# Reshaping a helical minibinder against a PadR protein

The target is a PadR N-terminal domain-containing transcription regulator from Halobacteriales, possibly one domain of the full protein.

Target: MTRTHEWHDLTGFQRDVLLVAASLEDGEEQVYGLAINRELEARYGCQVNHGRLYPNLDTLVEAGFVEKSALDRRTNEYRVTPAGASLLDVAHDEIEDARDGIDARVVADGEGSEGKR

Starting binder: HHYSPEEKERILEEIDAQMHALNQQIFAVEARLKAAKAEGSPAAEALDQELDRLYDEYRKLYEEYRRVEAEQ

In silico complex, binder last:
């Protein structure tokens, strides 16, 4: 099973959760479910149901893309695994490939239709 | 007691609203605790105890959410 196949098996929400969890790791603080929910809400511009989040986080944990730990006595901590990071690499490559296709068409059109409009 | 689909949705929305409010409270208290620790303030102990209480309330609300969601 390739990373491309695994990426497309995730729901759009699960992909967003993985992306947000990874982006929060740039910070100095540990990544909690509460922080993931707050960041999703900031990106969506609307409230995100907390009861929806945790089952989707658990799906990512069960699939091996996120690691869940109870080192903090108050709440679970989450960290993107190397496998999860590889899925984000797939997403990045797909976006880049799509943009490259658009850029190549624009260049070809410019060469053939460079008529100073 | 069995909930109608409409009653279930309303109850879950109410629980979620409380979880959201707790999330905002926890965020604020965590920021105050970080500042208090950086200053060596004696307030850090009380803030730490408040976080324990808030996280416990949040966990209990999530458990209730799951119980209501699972009802037939």
């Amino acid at each position: 099973m390739t990373r491309t196949h695994e990426w497309h098996d995730l729901t759009g929400f699960q992909r967003d959760v993985l992306l947000v969890a990874a982006s929060l790791e740039d910070g100095e603080e540990q990544v909690y479910g509460l922080a993931i929910n707050r960041e999703l809400e900031a990106r969506y511009g609307c409230q995100v149901n907390h009861g929806r989040l945790y089952p989707n986080l658990d799906t990512l944990v069960e699939a091996g893309f996120v690691e869940k730990s109870a080192l903090d006595r108050r709440t679970n901590e989450y960290r993107v695994t190397p496998a999860g990071a590889s899925l984000l690499d797939v997403a990045h490559d797909e976006i880049e490939d799509a943009r490259d296709g658009i850029d190549a068409r624009v260049v070809a059109d410019g060469e053939g239709s460079e008529g100073k409009r | 007691h069995h909930y109608s689909p409409e009653e279930k949705e309303r109850i879950l929305e109410e629980i979620d609203a409380q979880m959201h409010a707790l999330n905002q409270q926890i965020f604020a208290v965590e920021a105050r605790l970080k500042a208090a620790k950086a200053e060596g303030s004696p307030a850090a102990e009380a803030l730490d105890q408040e976080l324990d209480r808030l996280y416990d309330e949040y966990r209990k609300l999530y458990e209730e959410y799951r119980r209501v969601e699972a009802e037939q």

The site combines helical residues of the target, including Leu34, Arg38, His50 and Tyr54, with loops carrying Tyr32, Asn49, Arg73 and Arg74. The 72-residue binder meets it with two helices. Every structure and binding effect described here is a computational prediction, not a measurement.

Each mutant is compared with the template, the best design up to that point. Headings name the binder residues being changed.

## 1. Asp48 and Tyr62

Glutamate goes in place of Asp48, which forms salt bridges with target Arg73 and Arg74, and phenylalanine in place of Tyr62, which rests on target Gly51 and Tyr54. Put simply, the pair is predicted to make the binder stick far less tightly. Phe62 keeps Tyr54, but Glu48 finds no steady partner. Glutamate may be too long, though either substitution could contribute.

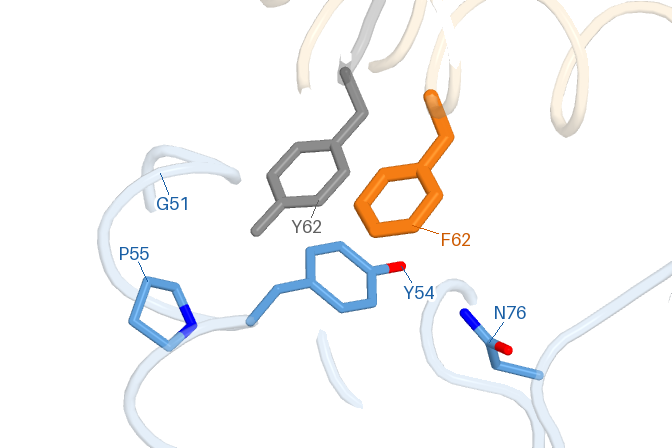
Phenylalanine (orange) in place of Tyr62 (gray), with target Gly51, Tyr54, Pro55 and Asn76 in blue. Throughout, dashed lines are the polar contacts of just the one model drawn; some don't hold up in repeat predictions, and the text doesn't count them.

## 2. Asp16 and Ile26

This mutant has lysine in place of Asp16, which hydrogen-bonds to the backbone of target His50, and leucine in place of Ile26, which touches target Leu34. According to the prediction, it is much worse at holding the target. No reliable complex emerges. Lysine cannot accept a hydrogen bond as aspartate does, which may matter.

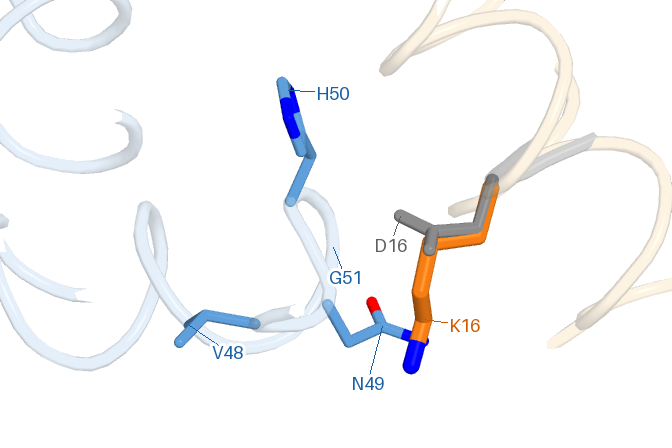
Lysine in place of Asp16, overlaid on the template's pose near target Asn49 and His50.

## 3. Glu9

Glutamine goes in place of Glu9, which has no steady target contact. Modeling suggests that the binder retains about the same affinity. Gln9 also stays clear of the target, so the charge here probably matters little. The template is unchanged.

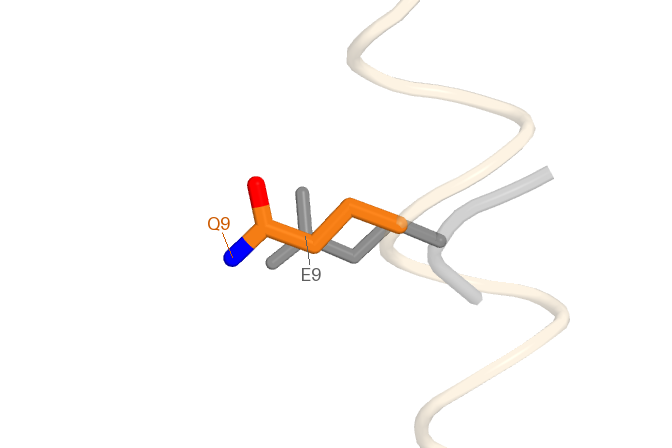
Glutamine in place of Glu9, with no target residue close enough to draw.

## 4. Phe27 and Leu51

Aspartate goes in place of both Phe27, which lies against target Arg38, and Leu51, which lies against target Arg74. Together they give a predicted affinity that is badly compromised, and the binder's position becomes uncertain. Aspartate could complement arginine's charge, but the nonpolar contact it replaces may be worth more.

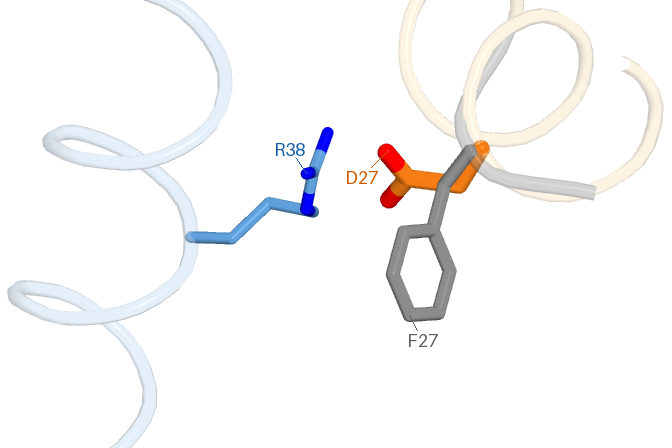
Aspartate in place of Phe27, overlaid on the template's pose beside target Arg38.

## 5. Asn23 and Asp48

Phenylalanine goes in place of Asn23, which hydrogen-bonds to target Arg38 and the Leu34 backbone, and histidine in place of the salt-bridging Asp48. The mutant is predicted to stick far less tightly, with no convincing binding arrangement. Losing polar contacts on both helices is a plausible cause.

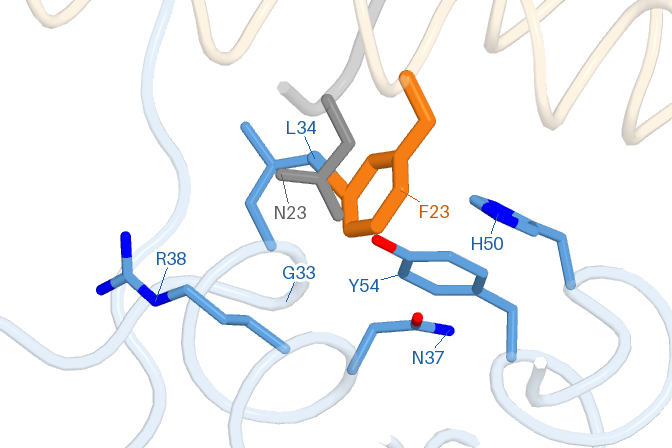
Phenylalanine in place of Asn23, among target Leu34, Asn37, Arg38 and His50.

## 6. Asn23 and Asp48

The same polar contacts are at stake with tyrosine in place of Asn23 and leucine in place of Asp48. According to the prediction, the binder is far worse at holding the target and has no dependable placement. Leucine cannot form salt bridges, but this pairing does not reveal either substitution's individual effect.

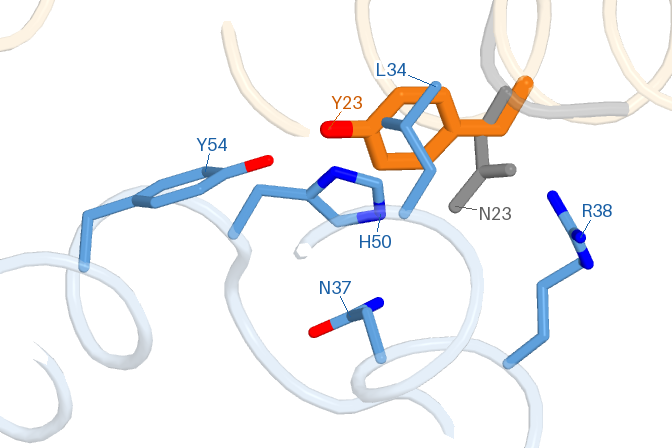
Tyrosine in place of Asn23, overlaid on the template's pose near target Leu34, Arg38 and His50.

## 7. Glu30

Glutamine goes in place of Glu30, which only grazes target Tyr32 and Arg38. Modeling suggests a large loss of affinity, with no well-defined complex. Such faint contacts hardly explain this, although a negative charge near Arg38 may help orient the binder.

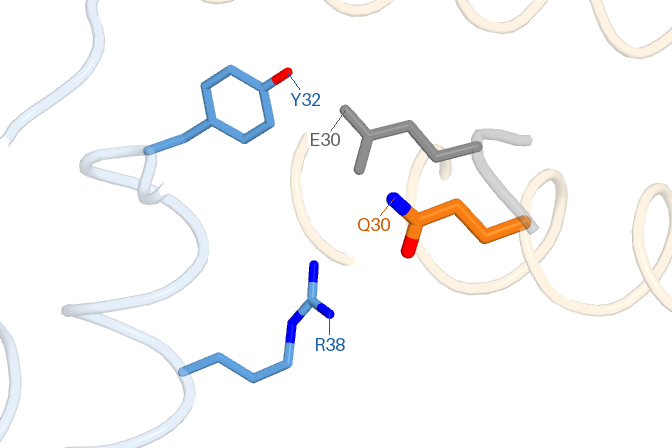
Glutamine in place of Glu30, near target Tyr32 and Arg38.

## 8. Met19 and Glu30

Tryptophan goes in place of Met19, which touches target His50, and alanine in place of the peripheral Glu30. The computed affinity is severely compromised, and the docking is unresolved. Tryptophan may crowd His50, but removing the charge at position 30 could suffice, as mutant 7 suggests.

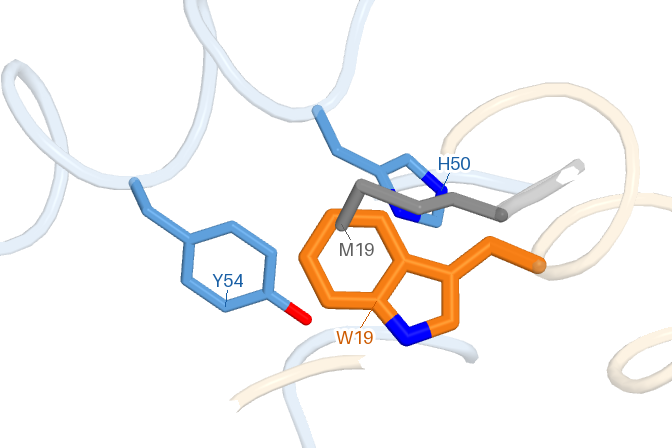
Tryptophan in place of Met19, beside target His50 and Tyr54.

## 9. Glu30 and Tyr62

Here tryptophan goes in place of Glu30, near target Tyr32, and phenylalanine in place of Tyr62, against target Gly51 and Tyr54. Put simply, the modeled binder sticks much less tightly, with no trustworthy orientation. Glu30 is gone again, so the cost of dropping the tyrosine hydroxyl remains unknown.

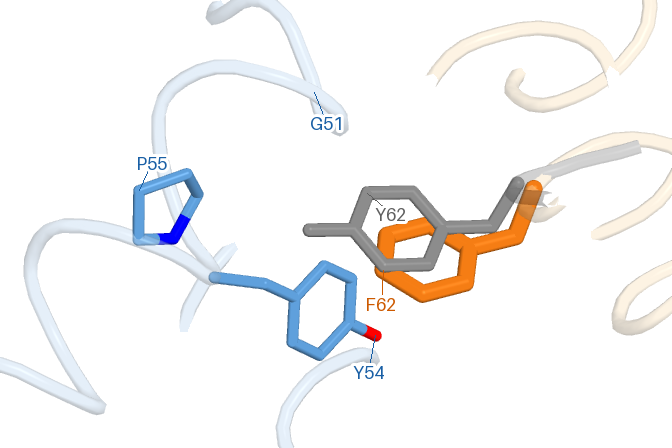
Phenylalanine in place of Tyr62, overlaid on the template's pose near target Gly51, Tyr54 and Pro55.

## 10. Tyr65

Isoleucine goes in place of Tyr65, which hydrogen-bonds to target Asn49 and covers Gly51. According to the prediction, the binder is worse at holding the target. Ile65 meets target His50, Gly51 and Pro55, while binder Asp48 loses its salt bridge to target Arg73. The tyrosine's reach and hydroxyl probably help keep the binder aligned.

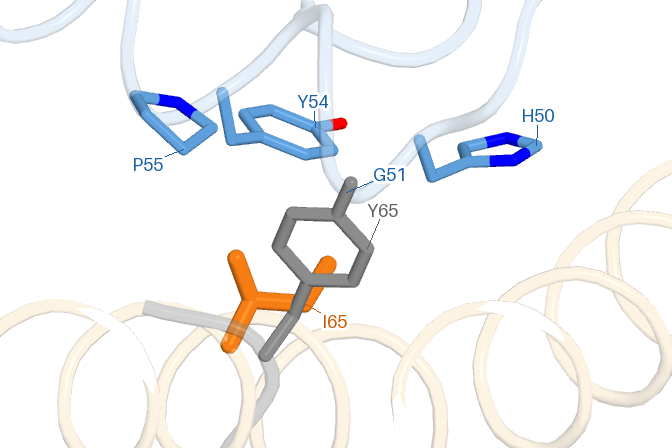
Isoleucine in place of Tyr65 near target His50, Gly51 and Pro55, with the old binder overlaid on the new pose.

## 11. Asp52

Threonine goes in place of Asp52, another salt-bridge partner of target Arg73 and Arg74. Modeling suggests that the binder loses affinity. Thr52 touches and hydrogen-bonds to Arg74, but a neutral hydroxyl seems a poor substitute for a carboxylate beside these positive charges.

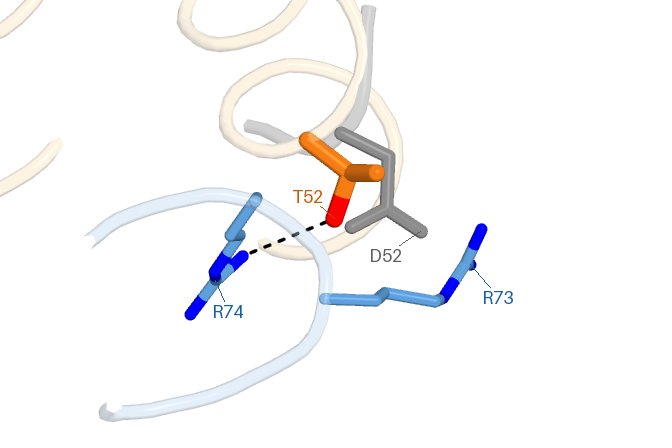
Threonine in place of Asp52, beside target Arg73 and Arg74.

## 12. Glu57

Arginine goes in place of Glu57, which makes no lasting target contact. Introduced into the binder, it gives an improved predicted affinity, and this mutant becomes the template. Arg57 has no steady target partner either. Binder His20 gains contacts with target His50 and the Val48 backbone, but any link is indirect and the cause is unclear.

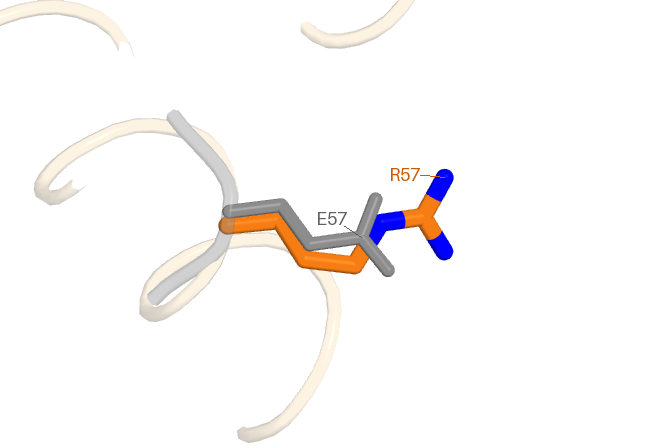
Arginine in place of Glu57, with no target residue close enough to draw.

## 13. Leu51

Phenylalanine goes in place of Leu51, which leans on target Arg74. The binder is predicted to stick far less tightly. Phe51 meets target Tyr32 instead, and binder Asn23 loses its hydrogen bonds to target Leu34 and Arg38. The ring apparently fits less well than leucine and shifts the interface.

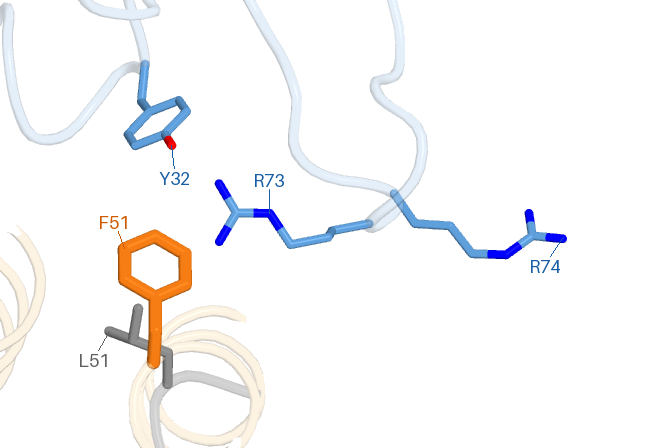
Phenylalanine in place of Leu51, near target Tyr32, Arg73 and Arg74.

## 14. Glu30 and Leu51

Arginine goes in place of Glu30, which brushes target Tyr32, and alanine in place of Leu51, against target Arg74. According to the prediction, the mutant holds the target much less well. Arg30 hydrogen-bonds to Tyr32 and Ala51 still touches Arg74, but binder Asn23 again loses its bonds to target Leu34 and Arg38. The reversed charge, the smaller side chain or both may displace the binder.

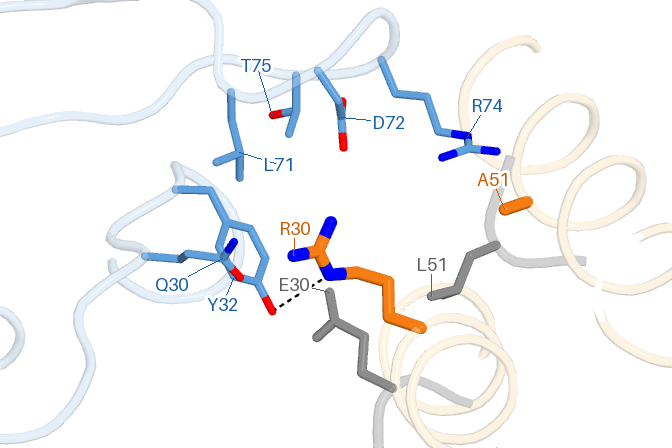
Arginine in place of Glu30 and alanine in place of Leu51, with target residues including Tyr32 and Arg74.

## 15. Tyr62

Aspartate goes in place of Tyr62, which sits against target Tyr54. Modeling suggests a steep loss of affinity. Asp62 only skims target His50, and a short, charged side chain probably cannot supply the ring's packing surface.

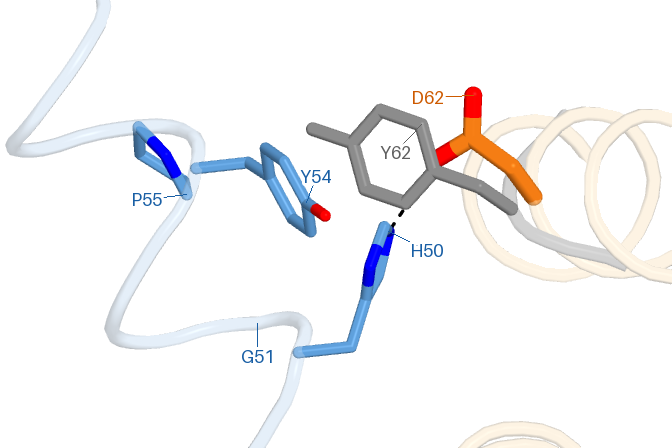
Aspartate in place of Tyr62, near target His50, Gly51, Tyr54 and Pro55.

## 16. Asp16 and Asn23

Asparagine goes in place of Asp16, which contacts target Asn49 and His50, and tyrosine in place of Asn23, which hydrogen-bonds to target Leu34, Arg38 and His50. The pair improves the predicted affinity, and both substitutions enter the template.

Asn16 keeps the hydrogen bond to the His50 backbone. Tyr23 spreads across target Leu34, Asn37, Arg38 and His50 and hydrogen-bonds to Glu41, which binder His20 releases. The broad ring and its hydroxyl plausibly help, though the credit cannot be divided. Mutant 6 also had Tyr23, so its trouble may have come from losing Asp48.

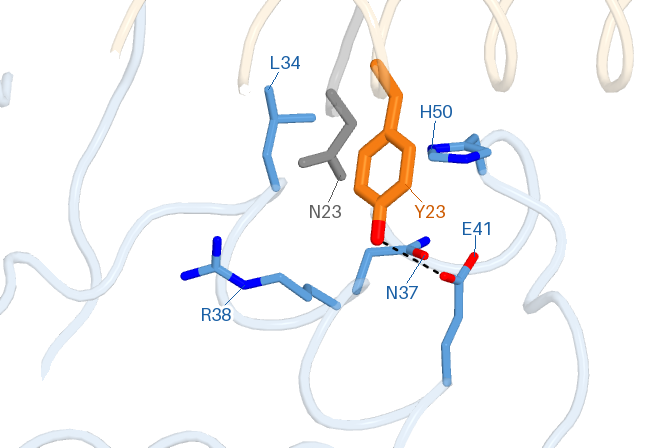
Tyrosine in place of Asn23, among target Leu34, Asn37, Arg38, Glu41 and His50.

## 17. Ile26 and Tyr65

Valine goes in place of Ile26, against target Leu34, and serine in place of Tyr65, against target Asn49 and Gly51. Put simply, the modeled binder sticks far less tightly. Val26 still reaches Leu34, but Ser65 loses Asn49 and scarcely meets Gly51. That echoes mutant 10, although valine may share the blame.

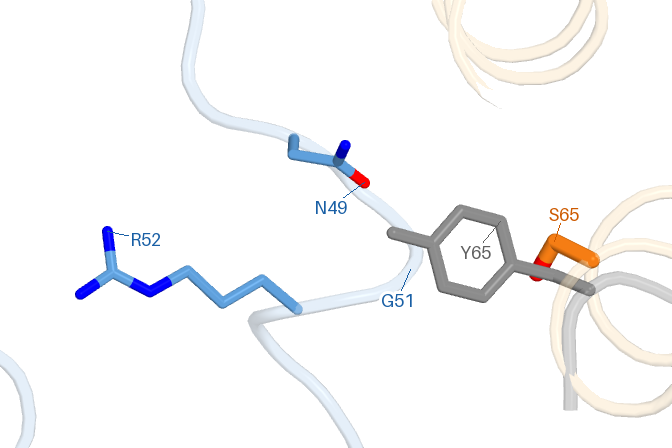
Serine in place of Tyr65, near target Asn49, Gly51 and Arg52.

## 18. Tyr23 and Asp48

Asparagine goes in place of Tyr23, which bonds to target Glu41, and glutamine in place of Asp48, which pairs with target Arg73 and Arg74. According to the prediction, the binder is far worse at holding the target. Asn23 recovers its bonds to target Leu34 and Arg38, while Gln48 makes no steady contact. Earlier templates managed with Asn23, so the missing salt bridges are a likely contributor.

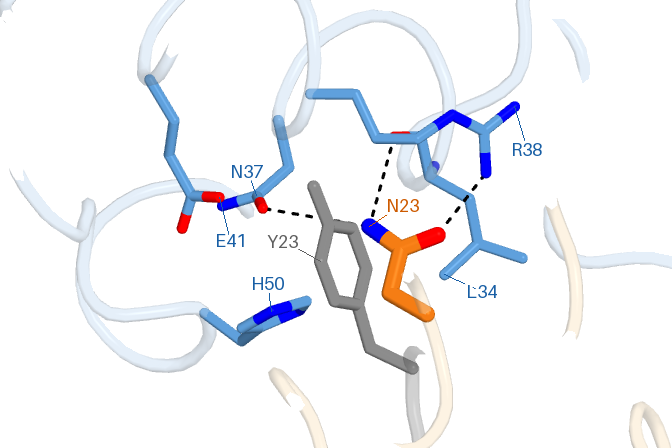
Asparagine in place of Tyr23, among target Leu34, Asn37, Arg38, Glu41 and His50.

## 19. Gln24 and Arg59

Leucine goes in place of Gln24, which has no steady target contact, and tryptophan in place of Arg59, which just reaches target Arg74. Modeling suggests that the binder gains affinity, and both substitutions are kept. Leu24 stays off the interface, while Trp59 settles against target Tyr54 and hydrogen-bonds to the Arg74 backbone. The indole, offering both a flat face and a donor, is the likelier cause, but neither substitution is tested alone.

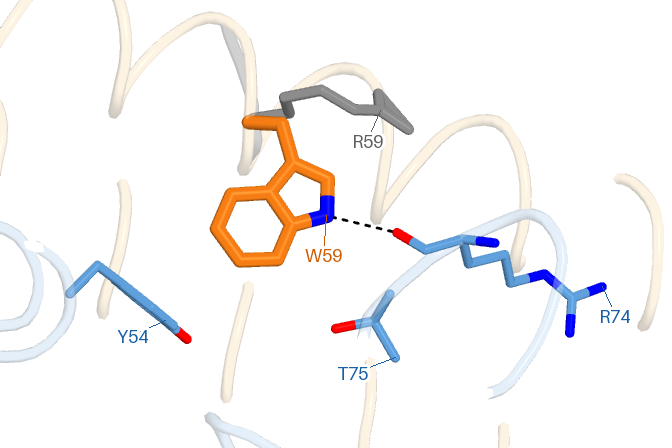
Tryptophan in place of Arg59, beside target Tyr54, Arg74 and Thr75.

## The final design

Mutant 19 is the best overall, carrying Asn16, Tyr23, Leu24, Arg57 and Trp59. Its predicted binding is far better than the starting binder's, and its interface is modeled with confidence.

Final binder: HHYSPEEKERILEEINAQMHALYLQIFAVEARLKAAKAEGSPAAEALDQELDRLYDRYWKLYEEYRRVEAEQ

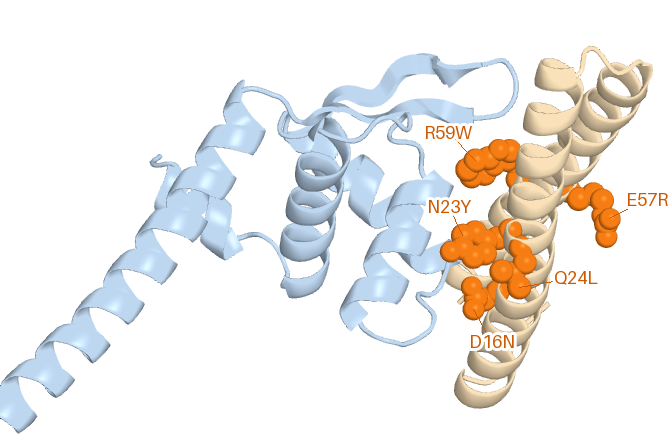
The final complex, with the target pale blue, the binder pale orange and the substituted side chains as orange spheres.

## What this target wants

At target Arg73 and Arg74, the predictions favor short acidic side chains, the binder's Asp48 and Asp52, with Leu51 alongside. Every replacement at these positions fares worse, although Asp48 is only ever changed together with another residue.

Across the target's helices, they favor aromatic rings that often hydrogen-bond as well. Binder Tyr23 reaches target Glu41, Trp59 and Tyr62 meet target Tyr54, and Tyr65 bonds to target Asn49. Binder Tyr55 and Tyr58, never varied, join Ile26 and Phe27 around target Leu34. Near target His50, the binder keeps Met19, His20 and a small hydrogen-bond acceptor at position 16.

The predictions argue against trading the rings at binder positions 62 and 65 for smaller side chains, putting a ring at 51, or removing the acid at 52. They also favor keeping Glu30, which proves sensitive to substitution despite its light contact with the target.